A phenylalanine on a helix stands at the centre of this site on quinol monooxygenase YgiN from Silvimonas. The binder was a nanobody, numbered sequentially along its chain rather than by an antibody scheme. The structures here were modelled and the outcomes computed, so every effect on binding is a prediction, not a measurement.

Target sequence: MFVQLVQSRLKDPNAHDVYLALTQDMLAWLRVQAGFVAYELYEGDGYFFDRLVWEDESSCRAAADRFMDTGTAFSMLALVQPEIHTLLGEEIVVAAAQPVA

Starting nanobody: QVQLQESGGGLVQAGGSLRLSCTASGRTDRITQMGWFRQAPGKEREFVATVTLRRGITDYADSVKGRFTISRDNAKNTVYLQMNSLKPEDTAVYYCAALDLGGGFLAEFTFYWGQGTQVTVSS

The predicted pose of the binder on its target:
Amino acid sequence: MFVQLVQSRLKDPNAHDVYLALTQDMLAWLRVQAGFVAYELYEGDGYFFDRLVWEDESSCRAAADRFMDTGTAFSMLALVQPEIHTLLGEEIVVAAAQPVA
Amino acid sequence: QVQLQESGGGLVQAGGSLRLSCTASGRTDRITQMGWFRQAPGKEREFVATVTLRRGITDYADSVKGRFTISRDNAKNTVYLQMNSLKPEDTAVYYCAALDLGGGFLAEFTFYWGQGTQVTVSS
């Protein structure tokens, strides 16, 4: 599996609810994209952290390019600081905690 | 390093039409997308419409679909917003915006704003 990690921060913390509404629109869009697997959104220390899971790198990159053409992306970029950090990578090790009896 | 100049705002009666223009100047070669936001008194700034400059892909807020049309003239670095069937709730300051995403989604972006133009729709 292929993963995109994104870290972003709002220009104005008062836009929090507006930004979360936009993330719902983005998720609806993601769910119909070829190769989409999962989405996780985290908030902490004044930042948002997204984890997007794709079947492969080509699906990830194609979807990212298409998403940038949308009004949802345009609106989200208007609300965040320009210092967005994006990392891309292959899953190498995946593990879960052992079940407790 | 990019300046946006809006024009075309004004006072119009409900049901009327206006056409807004926004011209970009300066280092415009990296601008990938332009669009419009609006802000009514006491409300948050909201998305209205956008168009990608290379492919011409458009998107609209639900509240304006079917009434507003965004278009571009790349030779003039200009986008237009044709606003038809205007309602009093369309009253706002309309802001032009431009996005420099020329390095792709992994690159740092730049978002530019115009100064705004007032649109007032009387009942």
């Amino acid at each position: 599996m292929f993963v995109q990690l994104v870290q972003s921060r709002l220009k104005d913390p008062n836009a929090h609810d507006v930004y979360l509404a936009l993330t719902q629109d983005m998720l609806a869009w993601l769910r119909v994209q070829a190769g989409f697997v999962a989405y996780e959104l985290y908030e902490g220390d004044g930042y948002f952290f997204d984890r997007l899971v794709w079947e492969d790198e080509s699906s990830c990159r194609a979807a990212a390019d298409r998403f940038m053409d949308t009004g949802t992306a345009f609106s989200m970029l208007a609300l965040v600081q320009p210092e967005i950090h994006t990392l891309l990578g292959e899953e190498i090790v995946v593990a879960a905690a052992q079940p407790v009896a | 390093q990019v300046q946006l100049q809006e024009s075309g705002g004004g006072l119009v009666q409900a049901g009327g039409s206006l056409r807004l223009s926004c011209t970009a100047s300066g280092r415009t070669d990296r601008i990938t997308q332009m669009g419009w936001f609006r802000q009514a008194p006491g409300k948050e700034r909201e998305f209205v419409a956008t168009v990608t400059l290379r492919r011409g892909i458009t998107d609209y807020a639900d509240s304006v679909k079917g009434r507003f049309t965004i278009s571009r003239d790349n030779a003039k670095n200009t986008v237009y917003l044709q606003m038809n069937s205007l309602k009093p709730e369309d009253t706002a300051v309309y802001y032009c915006a431009a996005l420099d995403l020329g390095g792709g989604f992994l690159a740092e972006f730049t978002f530019y704003w115009g100064q705004g133009t007032q649109v007032t729709v009387s009942s």

That phenylalanine, the target's Phe74, began surrounded by binder residues, including framework Phe37 and Phe47 and CDR3 Leu99 and Phe111. The binder's CDR2 lay against target Asp69 and Gly71, while CDR3 reached across target Met68 and Leu77 to the loop from Val80 to Ile84. In each round a script made several replacements in the incumbent, the best binder so far.

## Round 1

For the variant with Thr50 to Ser, Leu106 to Ile and Glu108 to Ile, binding to the target probably deteriorated. Ser50 in CDR2 still rested on target Phe74. In CDR3, however, Ile106 gave up the leucine's packing on target Thr86 and Leu88, Ile108 only grazed target Pro82, and Phe105 left target Ala64 and Met68. This loosening may have outweighed new polar contacts, including a salt bridge from binder Arg55 to target Asp65. The starting design remained the incumbent.

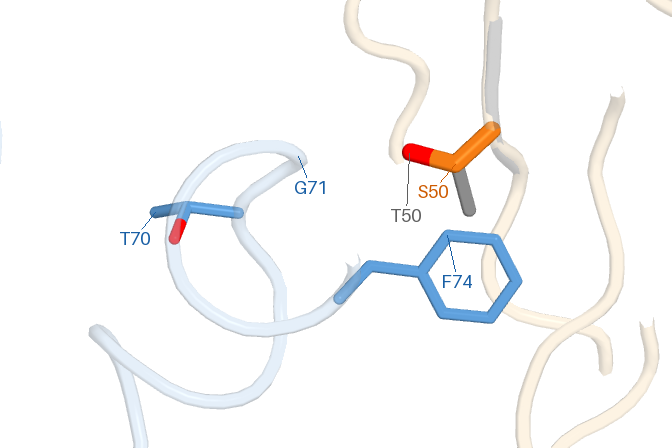
Thr50 to Ser beside target Thr70, Gly71 and Phe74, with the old side chain gray, the new one orange and target residues blue. In every panel, a dashed line is a polar contact in that particular model; the description keeps to bonds found in a majority of the models.

## Round 2

Introducing Gln33 to His, Met34 to Ala and Leu101 to Tyr brought a predicted improvement in binding. His33 in CDR1 kept the contact with target Phe74, and also packed on target Met68 and hydrogen-bonded to its backbone. Tyr101 in CDR3 covered target Leu77 as well as Met68, while position 34 stayed marginal. Either new ring could have helped by covering more hydrophobic surface. All three replacements were carried forward.

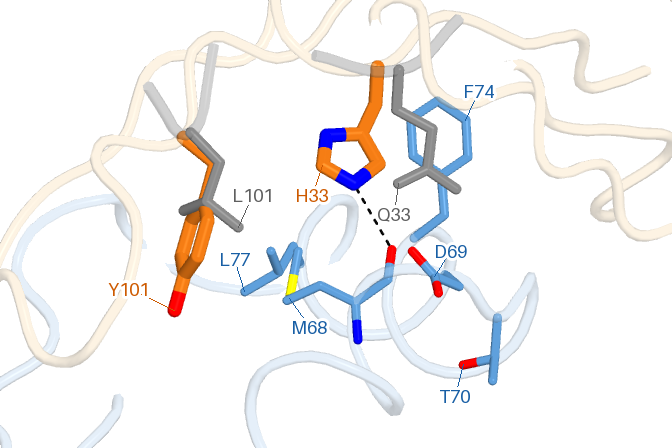
Gln33 to His and Leu101 to Tyr with target Met68, Asp69, Thr70, Phe74 and Leu77.

## Round 3

Against the incumbent, the variant with Leu99 to Ser, Phe109 to Leu and Phe111 to Tyr lost heavily on predicted affinity. Small, polar Ser99 scarcely reached target Phe74. Leu109 made a backbone hydrogen bond with target Pro82 but no longer packed on Val80 and Gln81. Tyr111 kept its packing and added a hydrogen bond to the backbone of target Phe74. The added bonds apparently could not pay for the hydrophobic contact lost in CDR3.

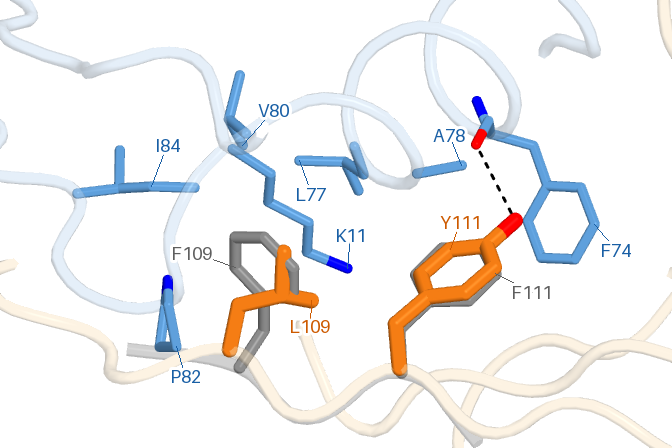
Phe109 to Leu and Phe111 to Tyr with target Phe74, Leu77, Ala78, Val80, Pro82 and Ile84.

## Round 4

With His33 to Arg, Leu106 to Ser and Ala107 to Thr, binding probably weakened. Arg33 preserved the hydrogen bond to target Met68 but lost the histidine's packing on Phe74. Ser106 gave up only a faint touch on target Ile84, and Thr107 retained the backbone hydrogen bond to that residue. Exchanging a compact ring for a long, charged side chain beside target Phe74 was the most visible possible cause.

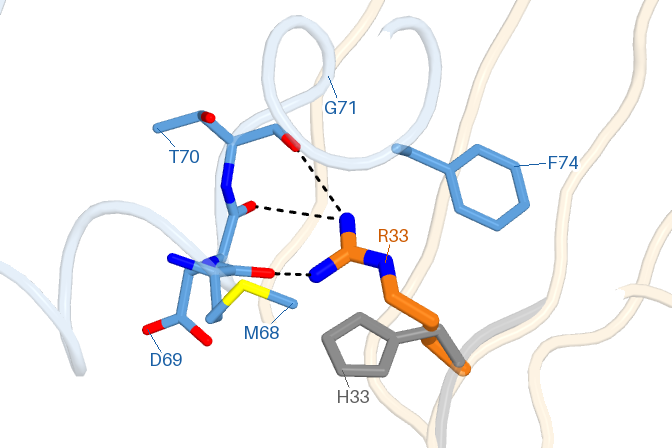
His33 to Arg with target Met68, Asp69, Gly71 and Phe74.

## Round 5

Tyr101 to Met, Ala107 to Asn, Glu108 to Val and Phe109 to Pro together produced a large decline in modelled binding. Met101 matched the tyrosine's contacts, and Val108 packed on target Pro82. But where the binder's Phe109 had lain against target Leu77 and the loop from Val80 to Ile84, proline merely brushed the surface, and position 107 lost its backbone bond to target Ile84. Proline is short and restricts the backbone, so it may have undone both contacts.

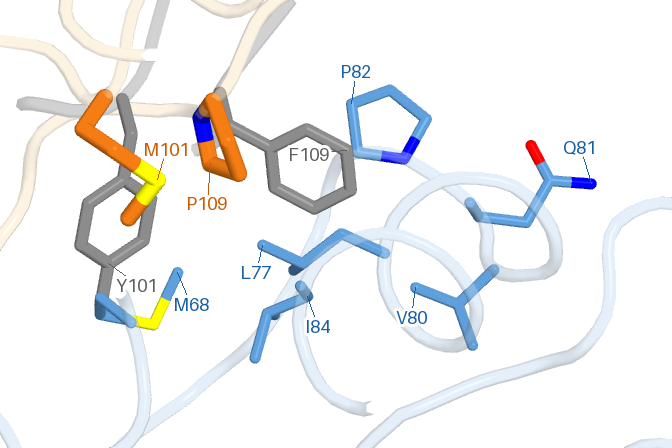
Phe109 to Pro and Tyr101 to Met with target Met68, Leu77, Val80, Gln81, Pro82 and Ile84.

## Round 6

The variant carrying Gly35 to Leu, Thr52 to Ser and Phe105 to Leu fell far behind the incumbent on predicted affinity. Leu35 in CDR1 reached target Phe74, but binder Ala97 lost its contact there and other packing on that helix went too, suggesting crowding. Ser52 in CDR2 nearly let go of target Asp69, and Leu105 traded target Thr86 for Cys60. Binder Glu44 also came unfavorably close to the like charge of target Asp12.

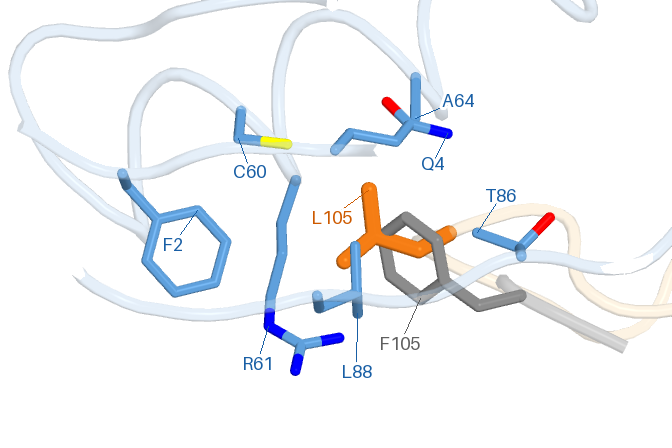
Phe105 to Leu with target Gln4, Cys60, Arg61, Ala64, Thr86 and Leu88.

## Round 7

For the variant with Gly104 to Ala, Leu106 to Ser and Glu108 to Lys, binding probably improved. Lys108 packed on target Pro82, which the glutamate had only skimmed, and a positive charge should suit the neighbourhood of target Glu83, although no salt bridge appeared. Neither Ala104 nor Ser106 held a steady contact, so any contribution from them may have come through the shape of CDR3. This variant became the incumbent.

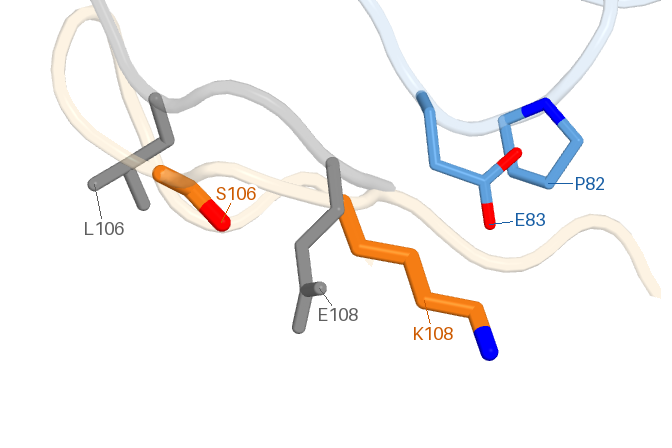
Glu108 to Lys and Leu106 to Ser with target Pro82 and Glu83.

## Round 8

Making the replacements Leu99 to Lys, Phe105 to Thr and Lys108 to Met gave a steep decline in predicted binding. Lys99 left target Phe74 for Met68 and Leu77, and binder Tyr101 lost both of those partners, as though displaced. Thr105 was barely in reach of target Arg61, where the phenylalanine had packed on Arg61 and Leu88. Met108 shifted from target Pro82 to Glu83. A charge amid hydrophobic residues and the missing ring were both plausible costs.

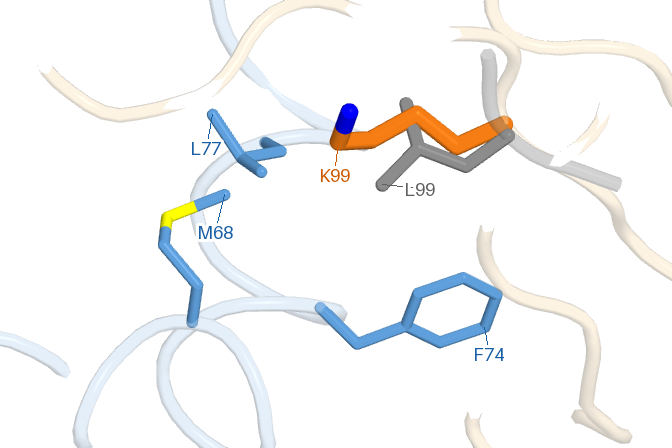
Leu99 to Lys with target Met68, Phe74 and Leu77.

## Round 9

Against the incumbent, the variant with Ala34 to Gly, Thr50 to Gln, Ile57 to Met and Phe111 to Arg lost badly on computed affinity. The model could not place it reliably, leaving no new contacts to read. Binder Thr50 had packed on target Phe74, Ile57 on Asp69, and Phe111 on Phe74, Leu77 and Ala78. Arginine seems a poor match for that last, nonpolar patch, but its effect could not be separated from the others.

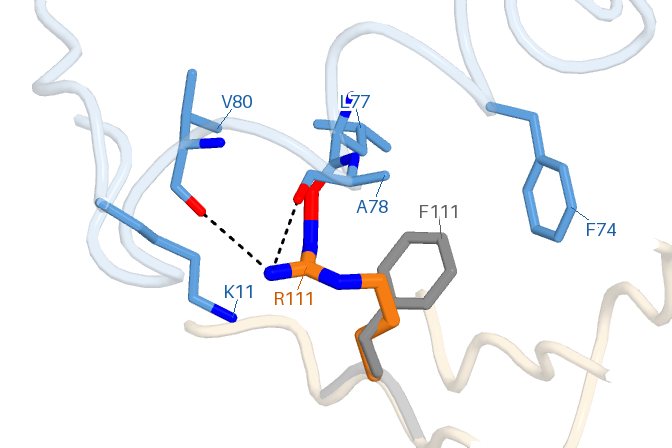
Phe111 to Arg with target Lys11, Phe74, Leu77, Ala78 and Val80.

## Round 10

With Ala34 to Met, Tyr101 to Met and Lys108 to Glu, binding probably stayed about the same. Met34 remained peripheral, and Met101 covered target Met68 and Leu77 as tyrosine had, so a ring appeared unnecessary there. Glu108 sat against the like charge of target Glu83, while binder Phe105 gained target Gln4 and Ala64. Either the repulsion was mild or other changes offset it. The incumbent stayed.

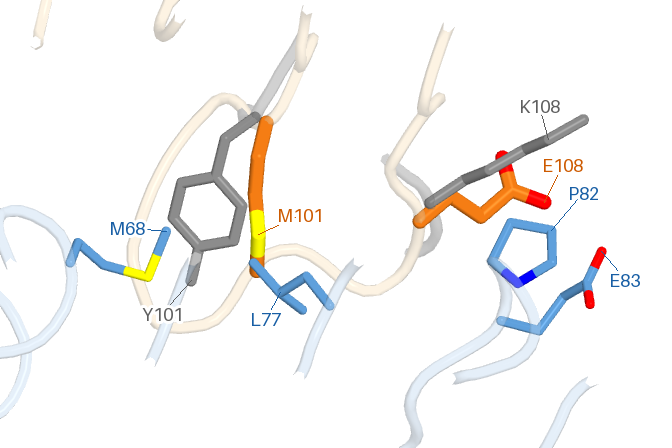
Tyr101 to Met and Lys108 to Glu with target Met68, Leu77, Pro82 and Glu83.

## Round 11

Introducing Asp59 to Gln, Tyr101 to Met and Phe109 to Trp led to a large predicted drop in binding. No trustworthy arrangement of the complex emerged. Since Met101 had just been tolerated, suspicion fell on the other two. Binder Asp59 in CDR2 had hydrogen-bonded to the backbone of target Gly71, a geometry the longer glutamine might miss, and tryptophan may have been too bulky for the space Phe109 filled.

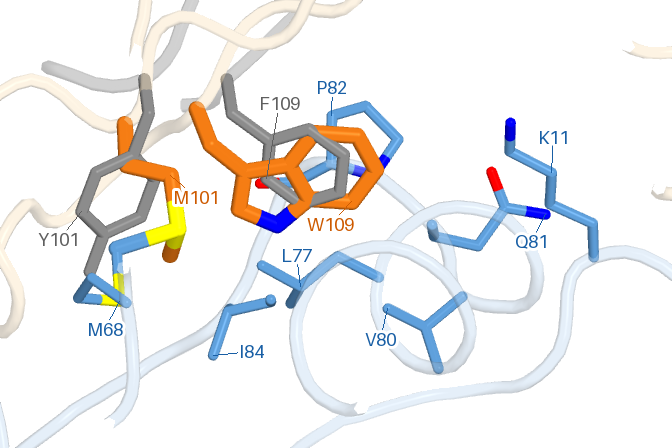
Phe109 to Trp and Tyr101 to Met with target Met68, Leu77, Val80, Gln81, Pro82 and Ile84.

## Round 12

The variant with Gly35 to Met, Tyr101 to Trp and Phe109 to Val trailed the incumbent by a wide margin in predicted affinity. Val109 kept the backbone bond to target Pro82 but packed only on Leu77, and Trp101 reached only target Met68. Met35 contacted target Phe74 while binder Ala97 lost it, and CDR2 lost packing on target Asp69 and Gly71. The resemblance to round 6 suggested that a large side chain at position 35 pushes neighbouring residues off the target.

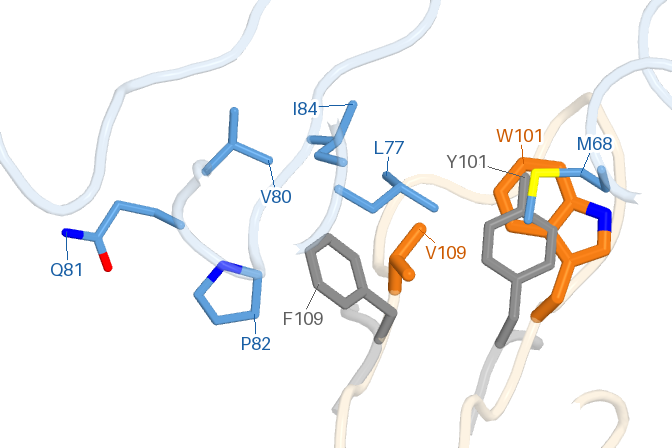
Phe109 to Val and Tyr101 to Trp with target Met68, Leu77, Val80, Gln81, Pro82 and Ile84.

## Round 13

For the variant with Ala107 to Asn, Lys108 to Val and Phe109 to Pro, binding probably worsened. Val108 packed on target Pro82 as lysine had, and Asn107 lost only the alanine's faint contacts. Pro109 forfeited the ring's broad packing and the backbone hydrogen bond to target Pro82, which proline, lacking an amide hydrogen, cannot donate. Position 109 was again the likeliest source of the loss.

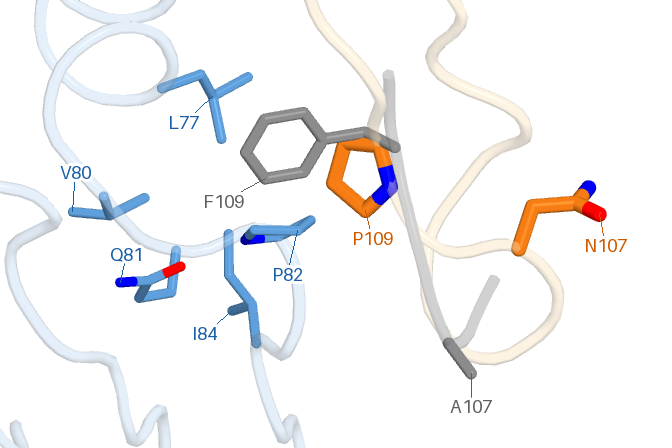
Phe109 to Pro and Ala107 to Asn with target Leu77, Val80, Gln81, Pro82 and Ile84.

## Round 14

Combining Thr52 to Ile, Asp59 to Ser, Ala97 to Tyr and Phe111 to Thr yielded a sharp decline in modelled binding. The binder's position on the target became uncertain, so no contacts could explain the result. Thr52 and Asp59 had held CDR2 against target Asp69 to Gly71, and Ala97 and Phe111 had both packed on target Phe74. Tyrosine may have overfilled the alanine's space, while threonine offered much less hydrophobic surface than the ring.

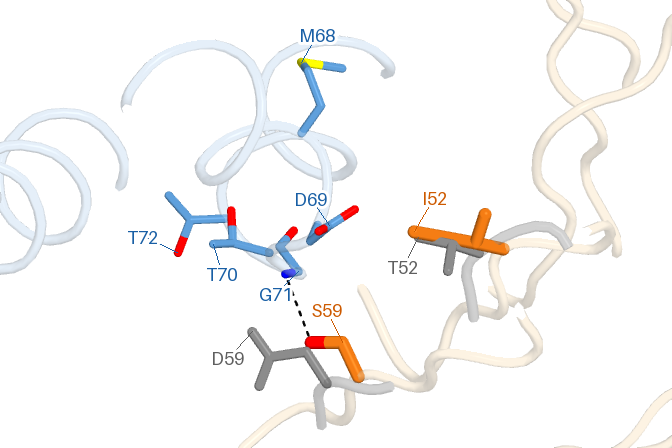
Asp59 to Ser and Thr52 to Ile with target Met68, Asp69, Thr70, Gly71 and Thr72.

## Round 15

Against the incumbent, the variant with Thr50 to Ile, Tyr101 to Val and Phe111 to Ile roughly tied on predicted affinity. Ile111 retained target Phe74, Leu77 and Ala78, suggesting that an aliphatic side chain can serve there. Ile50 stayed on target Phe74, and Val101 kept Met68 but not Leu77. Binder His33 traded packing on target Phe74 for a hydrogen bond to Asp69, and Phe105 gained contacts as CDR2 shed some. Nothing was carried forward.

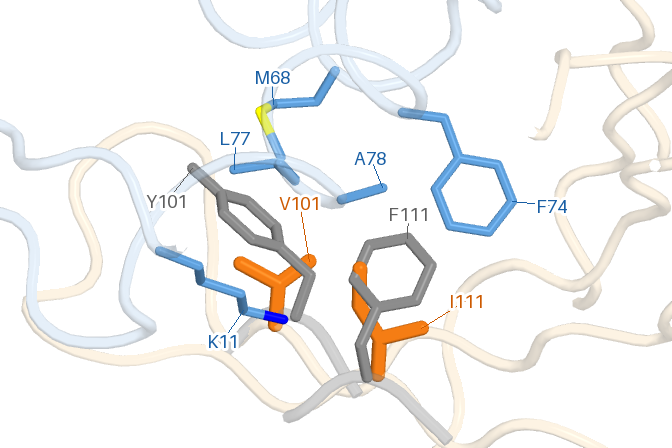
Phe111 to Ile and Tyr101 to Val with target Met68, Phe74, Leu77 and Ala78.

## Round 16

With Thr50 to Ile, Leu99 to Val and Lys108 to Arg, binding probably persisted largely unchanged. Ile50 and Val99 both maintained nonpolar contact with target Phe74. Arg108 added a salt bridge to target Glu83 without an overall gain, perhaps because water competes for such charges. As in round 15, binder Ile57 and Asp59 lost packing on target Asp69 and Gly71, possibly an effect of the shared Ile50. The incumbent was retained.

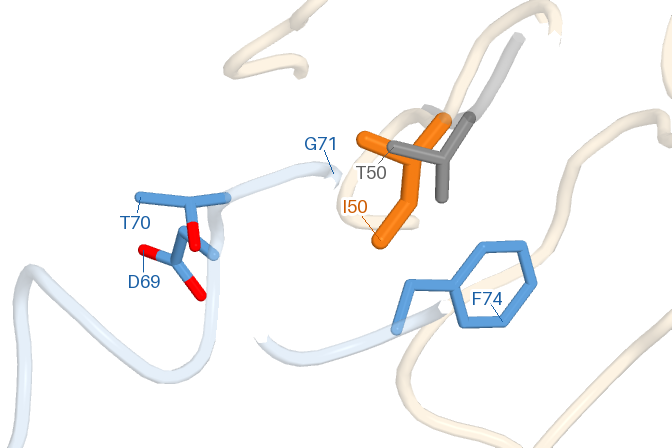
Thr50 to Ile with target Asp69, Thr70, Gly71 and Phe74.

## Round 17

Introducing Arg55 to Phe, Ile57 to Leu and Leu99 to Ile caused a large fall in predicted binding. Phe55 abandoned the salt bridge to target Asp69 and found no other partner, while Leu57 hardly reached that aspartate. Ile99 kept target Phe74 and gained Leu77 as binder Tyr101 lost it. With the hydrophobic centre still covered, CDR2's weakened hold on target Asp69 was the more likely explanation.

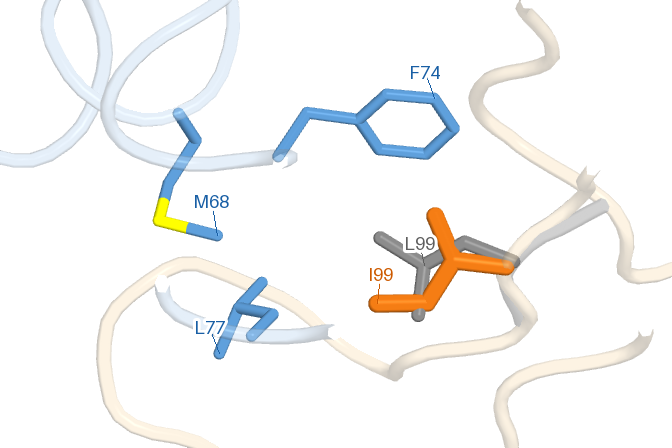
Leu99 to Ile with target Met68, Phe74 and Leu77.

## Round 18

The variant with Ile31 to Leu, Tyr101 to Ile, Gly102 to Ala and Ala107 to Asn beat the incumbent on predicted affinity. Where alanine had only brushed the target, Asn107 made a backbone-to-backbone hydrogen bond with target Ile84 and another bond to the backbone of Thr86. It had made neither in rounds 5 and 13, when Pro109 accompanied it. Ile101 kept target Met68 but not Leu77, and binder Phe105 spread onto target Gln4, Cys60 and Ala64. Leu31 and Ala102 had no steady contacts. Better seating of CDR3 may explain the gain, and all four replacements were kept.

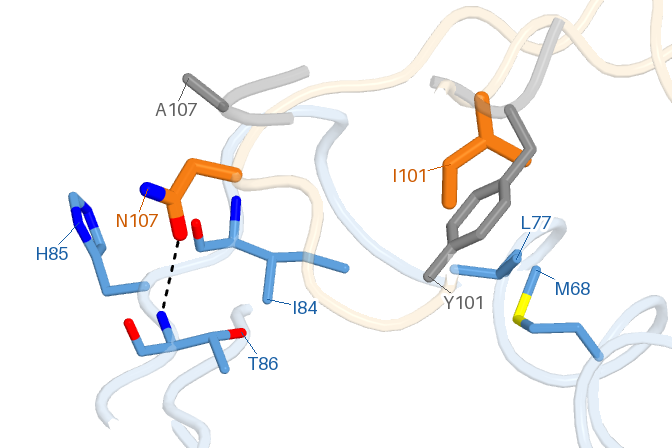
Ala107 to Asn and Tyr101 to Ile with target Met68, Leu77, Ile84, His85 and Thr86.

## What the target wants

The best design combined the replacements of rounds 2, 7 and 18. It had a confidently modelled interface and was predicted to bind far better than the start.

Final nanobody: QVQLQESGGGLVQAGGSLRLSCTASGRTDRLTHAGWFRQAPGKEREFVATVTLRRGITDYADSVKGRFTISRDNAKNTVYLQMNSLKPEDTAVYYCAALDIAGAFSNKFTFYWGQGTQVTVSS

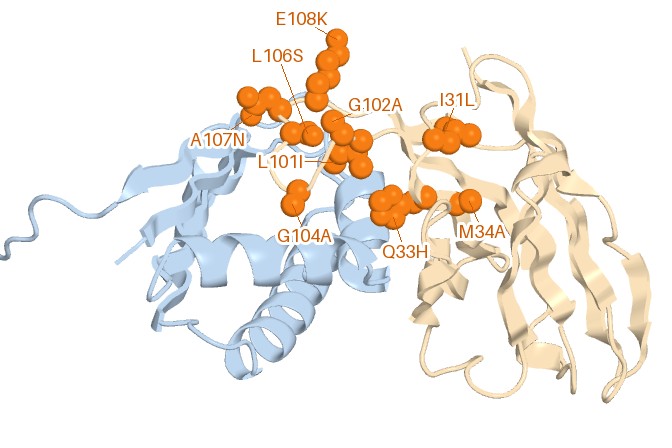
The whole final complex, with the target pale blue, the binder pale orange and side chains that differ from the start as orange spheres.

No replacement was tested alone, so these preferences are inferences. The predictions favor a close, mostly hydrophobic enclosure of target Phe74, built from binder Phe37, Phe47, Thr50, Ala97, Leu99 and Phe111, with His33 bonding to the backbone of target Met68. Isoleucine at binder positions 50 and 111, and valine at 99, appeared tolerable. Position 101 accepted varied side chains against target Met68, from valine to tyrosine.

Along CDR3, the predictions favor phenylalanine at 109, against target Leu77 and the following loop, and at 105, against target Arg61 and Leu88. Every variant that replaced either fared worse. Asn107 suited the target backbone at Ile84 and Thr86 when Phe109 was present, while charge at 108 seemed to matter little. In CDR2, they favor Arg55 paired with target Asp69, supported by Thr52 and Ile57, and Asp59 bonded to the backbone of target Gly71.

The modelled results argue against bulk at binder positions 35 and 97, charged or small polar side chains at 99 and 111, proline at 109, and giving up hydrophobic packing merely to add a hydrogen bond.